# Nanobody recognition of a GNAT acetyltransferase

The target is a bacterial acetyltransferase of the GNAT family.

Target sequence: MKPIHIKEFVPQERAEEKIKLLPVFLEIWNAPENLPCLSPALLPFESEMVSMWLANHKDQGGRYFCALNDQGEILGVLVAKVSPLEGFEIYGVGVFPHRKGEGIGRRLVEYAVQVARSLHFKALRALVFADNTVMLCLLLTSGFVPTGMHYHVRADGADAVVLTTYV

Starting nanobody: EVQLVESGGGLVQPGGSLTLSCAASGSTSGIYPMAWYRQAPGKKRELVAGINIGRSTHYMDSVKGRFTISRDNAKNSVYLQMNSLRAEDTAVYYCAAVNPYYPWDFYWGQGTLVTVSS

The two are predicted to dock like this:
Amino acid sequence: MKPIHIKEFVPQERAEEKIKLLPVFLEIWNAPENLPCLSPALLPFESEMVSMWLANHKDQGGRYFCALNDQGEILGVLVAKVSPLEGFEIYGVGVFPHRKGEGIGRRLVEYAVQVARSLHFKALRALVFADNTVMLCLLLTSGFVPTGMHYHVRADGADAVVLTTYV
Amino acid sequence: EVQLVESGGGLVQPGGSLTLSCAASGSTSGIYPMAWYRQAPGKKRELVAGINIGRSTHYMDSVKGRFTISRDNAKNSVYLQMNSLRAEDTAVYYCAAVNPYYPWDFYWGQGTLVTVSS
Repeated sequence: MKPIHIKEFVPQERAEEKIKLLPVFLEIWNAPENLPCLSPALLPFESEMVSMWLANHKDQGGRYFCALNDQGEILGVLVAKVSPLEGFEIYGVGVFPHRKGEGIGRRLVEYAVQVARSLHFKALRALVFADNTVMLCLLLTSGFVPTGMHYHVRADGADAVVLTTYV
Repeated sequence: EVQLVESGGGLVQPGGSLTLSCAASGSTSGIYPMAWYRQAPGKKRELVAGINIGRSTHYMDSVKGRFTISRDNAKNSVYLQMNSLRAEDTAVYYCAAVNPYYPWDFYWGQGTLVTVSS
């Protein structure tokens, strides 16, 4: 397997990381394979909106874990919201479509679990659309279990599953 | 909280035009991404057009060139100009606003019926 490294980006504090992350985030999230899995509105993401997320410190953005190759190129991104009151929630996991099937998404999820354990959280949560079979299977085989259901939460009427792992 | 009120629906002949309006109130005085969706009987709701924070627009293929989405931030409103209407455009049209910080916060209007028939 080719070497992949997971690193946390802090675009709120490091302008070079924001500059690097913004275009990659847009390309990954807006890819036709990914957008229905990541956008409840089914509306493409725009650079101004994502730039606001990456710059905001008031719980409007989150933490960003990036999978990098040995040349420092970002291959995938995990977005999490982490707070003492609301817990550790995975908001999204995206990988470039041409890099899918290489275990990058699983590596990102495993890293997030390790971070949650090191921060002494008792659980991680993710909300996954019910038709996103790949992410559902990834999380189930990574020790997550279904703990809830939200009906008709995507603009086309799709449901979402709440998946939780206890750490 | 965001509240949305649609208006402008009605009966129109094929080839005709109609303008839908969506007035937003509450905490949307900031610029939220806004979109129009439609649902025909027995079909899934589908995105028709969207307008983002920077005023970039997105359209479904079947309405491109016929429909125009626009916004008036002073009136906190979004509009859908529908031209060259066809029978397949018959649906209930919904306005929606997306919280740019929490995309799962998604606010719907009540819908306005558009009927295109002879």

All structures and effects on binding described here are computed rather than measured.

## The CDR3 and CDR2 contact patches

Trial 1 makes P100->I + W104->L in the binder's CDR3 and is predicted to destabilize the complex relative to the parent, the best design so far. I100 keeps proline's backbone hydrogen bond to target W53 and adds packing against target M52. Binder W104, however, spans target P40, L127, F129, V153 and A160, and leucine reaches only P40. Poorer coverage of this nonpolar patch is the likely cost.

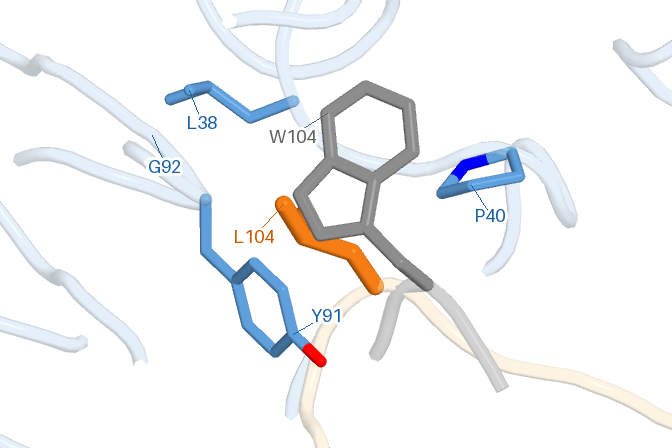
W104->L near target P40 and Y91, with the old binder laid onto the new pose, the old side chain gray, the new one orange and target residues blue. In every panel, a dashed line is a polar contact in that particular model; the text counts only contacts that most of the models share.

In trial 2, I53->K + H58->V in CDR2 is predicted to destabilize the complex greatly. K53 forms a salt bridge with target E48 but gives up isoleucine's contact with target M49, while V58 meets target L43 instead of P44. The binder shifts, and its framework residues L47 and W108 lose their contacts. An added charge pair apparently cannot offset the disturbed packing.

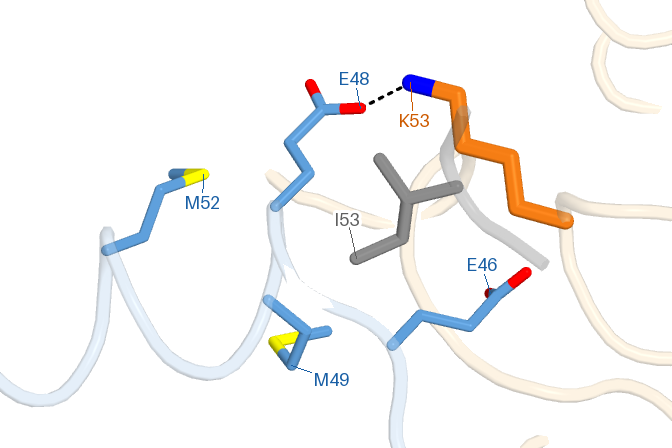
I53->K beside target E46, E48, M49 and M52.

## Around target L43 and the M49–W53 helix

Trial 3 pairs CDR1 and CDR3 changes, P33->L + V98->L, and is predicted to destabilize the complex. Both original residues only graze the target. L33 settles against target L43, whereas L98 finds no lasting partner. Binder Y32 gains contacts with target E46, M49 and M52, and binder H58 leaves target P44. These exchanges do not clearly explain the result.

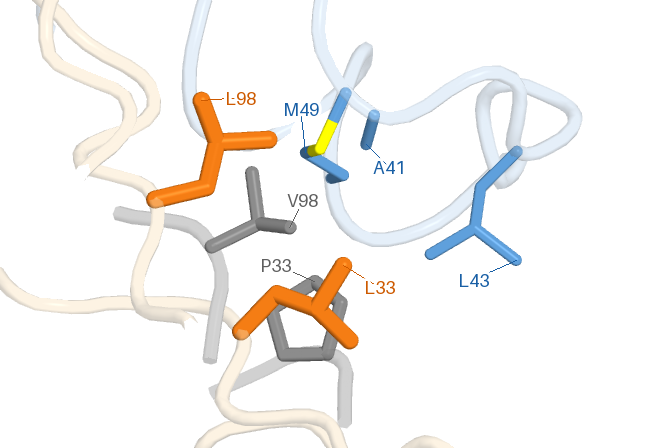
P33->L + V98->L with target A41, L43 and M49.

P33->S + Y101->A, in trial 4, is also predicted to destabilize the complex. S33 stays marginal, like the proline before it. In CDR3, alanine removes the ring that lies against M52 on the target helix. The pose moves, and binder P103 parts from target P40. Losing the aromatic contact with methionine may contribute, though neither change is tested alone.

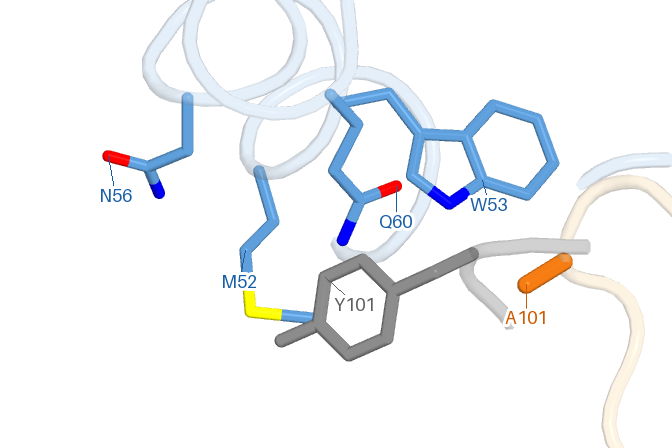
Y101->A facing target M52, W53, N56 and Q60.

Trial 5, P100->Q + Y101->N, is predicted to leave stability about the same, so the parent stays. Q100 trades proline's contacts for packing against target A41, F45 and W53 and a hydrogen bond to the backbone of target L43. N101 rests on target W53 instead of M52, and binder P103 loses target P40. The new contacts plausibly balance those surrendered.

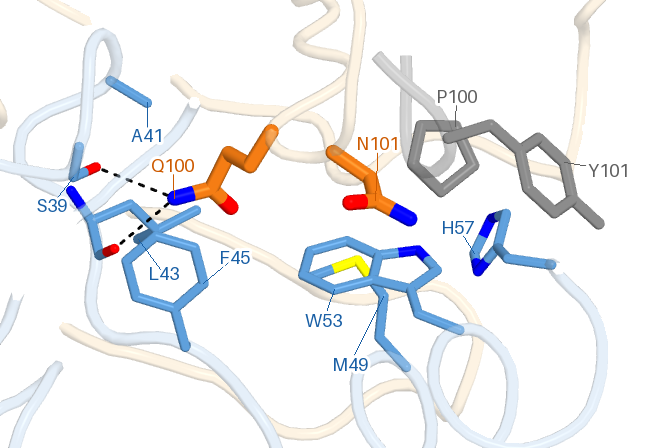
P100->Q + Y101->N among target A41, L43, F45 and W53, with the old binder laid onto the new pose.

## The CDR3 rings and their neighbours

For trial 6, Y101->H + W104->R + F106->R, the prediction is a severely destabilized complex. No reliable pose emerges, so the new contacts are unknown. In the parent, W104 covers the nonpolar patch on the target strands and F106 lies against target P40, A41 and A155. Arginine is costly to strip of water and probably suits these surfaces poorly.

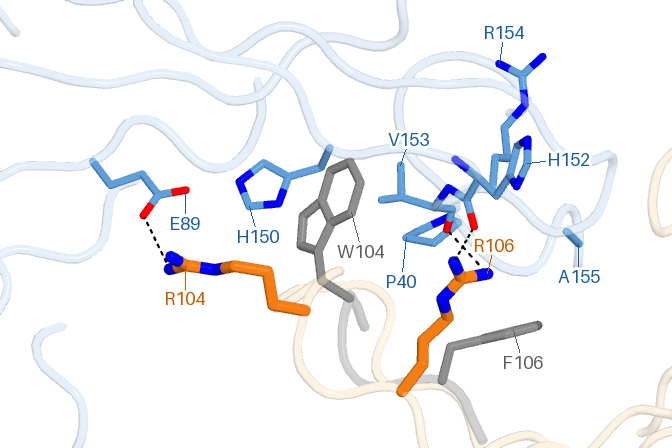
W104->R + F106->R with target P40, V153 and A155.

Trial 7 introduces I53->S + P100->I, which is predicted to destabilize the complex. The small, polar S53 loses isoleucine's packing against target E48 and M49. I100 here only brushes target F45 and W53, without the backbone hydrogen bond. Binder residues 101 to 103 pick up contacts, but these seem insufficient when both changed positions loosen their hold on the helix.

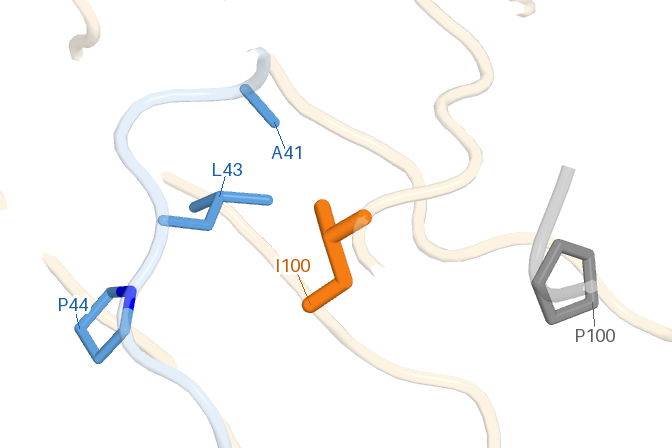
P100->I near target A41, L43 and P44, with the old binder superimposed on the new pose.

The changes of trial 8, P100->A + Y101->A + P103->M, are together predicted to destabilize the complex. The alanines make only glancing contact with the helix where the parent engages target M49, M52 and W53. M103 keeps target P40 but exchanges W53 for Y91. All three positions thus withdraw from the helix, a likely source of the loss.

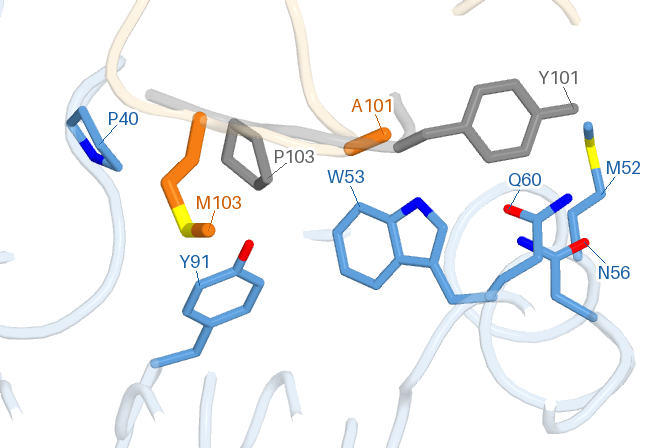
P103->M + Y101->A with target P40, M52, W53 and Y91.

## The target helix and its acidic edge

In trial 9, I53->D + Y101->W is predicted to destabilize the complex sharply. The binder cannot be placed with confidence. Aspartate replaces a hydrophobic side chain that lies against target E48 and M49, so repulsion from E48 is a reasonable suspicion. Whether tryptophan could take over tyrosine's contact with target M52 remains open.

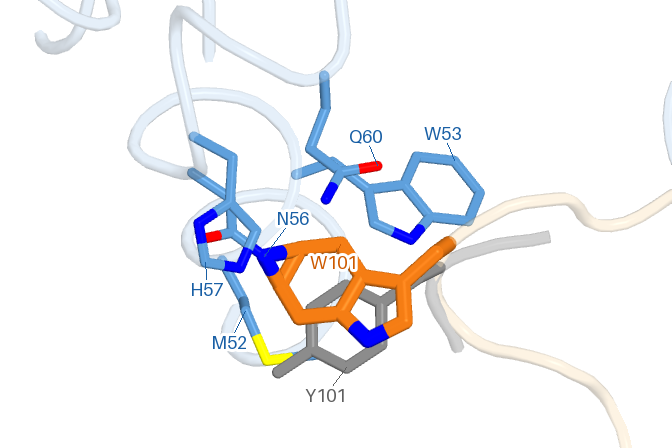
Y101->W alongside target M52, W53 and N56.

Trial 10 combines G50->Q + P100->R, with strong destabilization again predicted. The pose is too uncertain to interpret. In the parent, G50 of CDR2 sits just within reach of target L43, and P100 rests on target M49. Long polar side chains may crowd these nonpolar sites, although trial 5 suggests that position 100 can accommodate a neutral one.

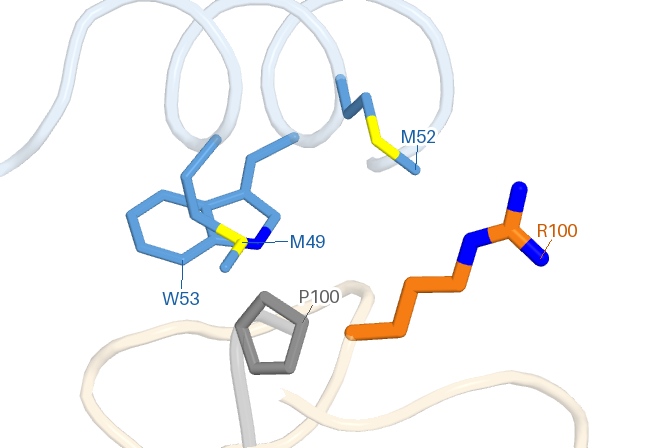
P100->R with target M49, M52 and W53.

With S56->K + P100->I, trial 11 is predicted to destabilize the complex markedly. I100 retains the contact with target M49 and the backbone bond to W53, and adds M52. In CDR2, lysine loses serine's hydrogen bond to target E46 and scarcely reaches that residue despite its opposite charge. A short donor may fit better here, but I100 could share the blame, since every design carrying it fares worse than its parent.

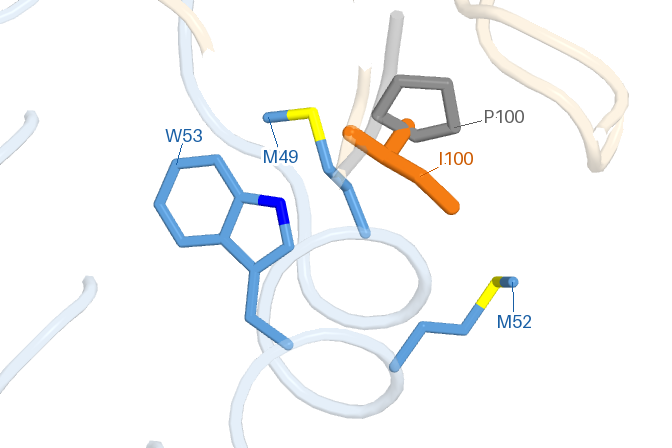
P100->I beside target M49, M52 and W53.

## Target P40, W53 and E48

Trial 12, G54->R + P103->Y + F106->L, is predicted to stabilize the complex and becomes the parent. In CDR2, R54 replaces glycine's backbone hydrogen bond to target E48 with a salt bridge. Y103 keeps proline's contacts with target P40 and W53 and extends to F45, while L106 holds target P40 and A41 but releases A155.

Hydrogen bonds also appear from binder N52 to target E46, and from binder R45 and W104 to the target backbone at A155 and Y91, respectively. A ring seated among the target's aromatic residues is an attractive explanation, but the three changes are not separated.

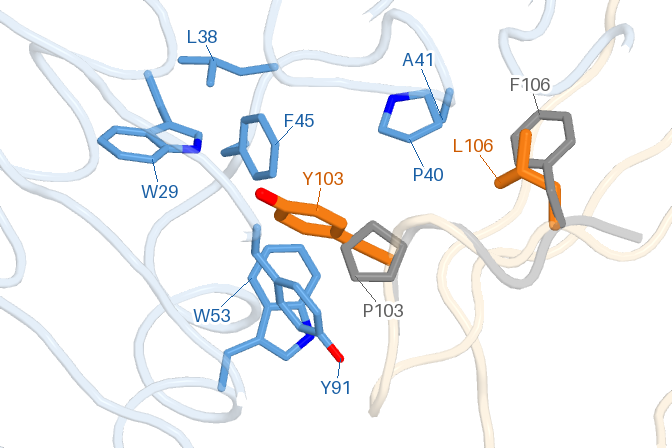
P103->Y + F106->L among target W29, P40, A41, F45 and W53.

Trial 13 applies R54->G + P100->A to this new parent, is predicted to stabilize the complex further, and is carried forward. The salt bridge with target E48 disappears, so the advantage over the starting design apparently does not require it. A100 preserves the backbone bond to target W53, by now proline's only steady contact. The contacts do not explain the gain. Alanine also featured in trial 8, but there its neighbours lacked the tyrosines now at 101 and 103.

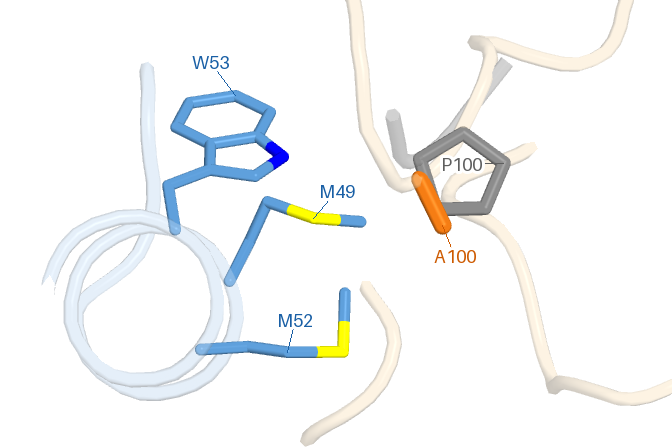
P100->A next to target M49, M52 and W53.

## The rims near target Y91 and E46

G54->E + V98->M + Y102->V, in trial 14, is predicted to destabilize the complex greatly. E54 brings a negative charge close to target E48. M98 gains packing against target A41 and M49, while V102 in CDR3 loses tyrosine's contact with target Y91 and finds no replacement. Charge repulsion is a plausible cause, though the other changes may contribute.

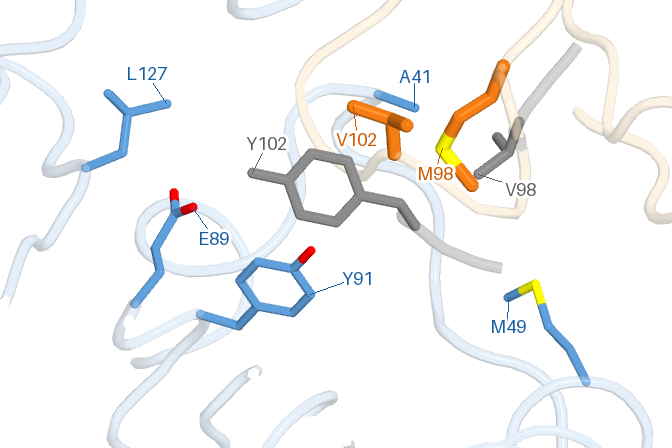
Y102->V + V98->M with target A41, M49 and Y91.

Trial 15 makes N52->G + Y102->D, which is predicted to stabilize the complex and is kept. G52 gives up asparagine's packing against target E46, but the binder's S56 and I53 backbone gain hydrogen bonds to that glutamate. Removing a side chain may let CDR2 settle around it. D102 only skirts target K81 and Y91, so any attraction to the lysine is speculative. Tyrosine at 102 appears dispensable here, which makes its loss a less likely explanation for trial 14.

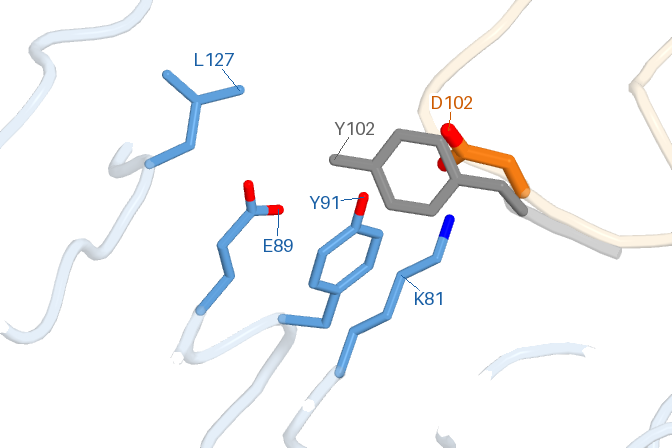
Y102->D near target K81, E89 and Y91.

## The interface as a whole

The best design comes from trial 15 and carries N52->G + P100->A + Y102->D + P103->Y + F106->L. Together these changes are predicted to stabilize the complex greatly relative to the start, and the interface is modelled with confidence.

Final nanobody: EVQLVESGGGLVQPGGSLTLSCAASGSTSGIYPMAWYRQAPGKKRELVAGIGIGRSTHYMDSVKGRFTISRDNAKNSVYLQMNSLRAEDTAVYYCAAVNAYDYWDLYWGQGTLVTVSS

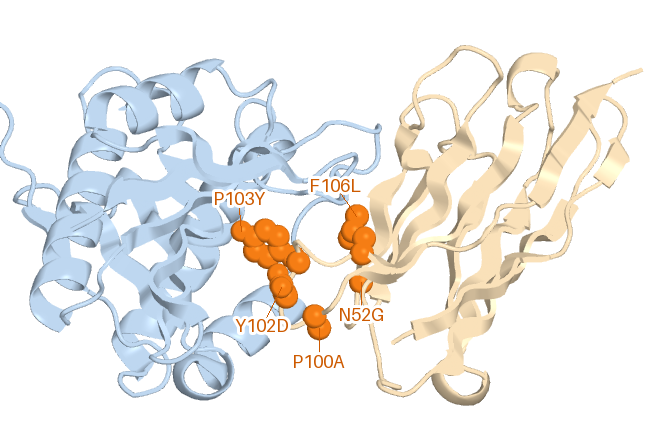
The final complex, with the target pale blue, the binder pale orange and side chains that differ from the start shown as orange spheres.

The predictions favor a binder with a largely aromatic CDR3 core. W104 covers target P40, Y91, L127, F129 and V153. Y103 lies against target P40, F45 and W53 and, in the final model, hydrogen bonds to target W29. Y101 meets target M52, leucine suffices at 106, and alanine at 100 supplies the backbone bond to target W53.

In CDR2, they favor hydrophobic I53 against target E48 and M49, with glycines at 52 and 54 and a short hydrogen bond donor at 56 around target E46. Binder H58 rests on target P44, and the unchanged framework residues Y37, R45, L47 and W108 engage the target loops at A41, L43 and A155.

Because every trial combines changes, the cautions are inferences too. The predictions argue against shrinking or charging binder W104, placing acids at binder positions 53 or 54 near target E48, putting isoleucine or arginine at 100, and trading existing packing or hydrogen bonds for a nominally complementary charge.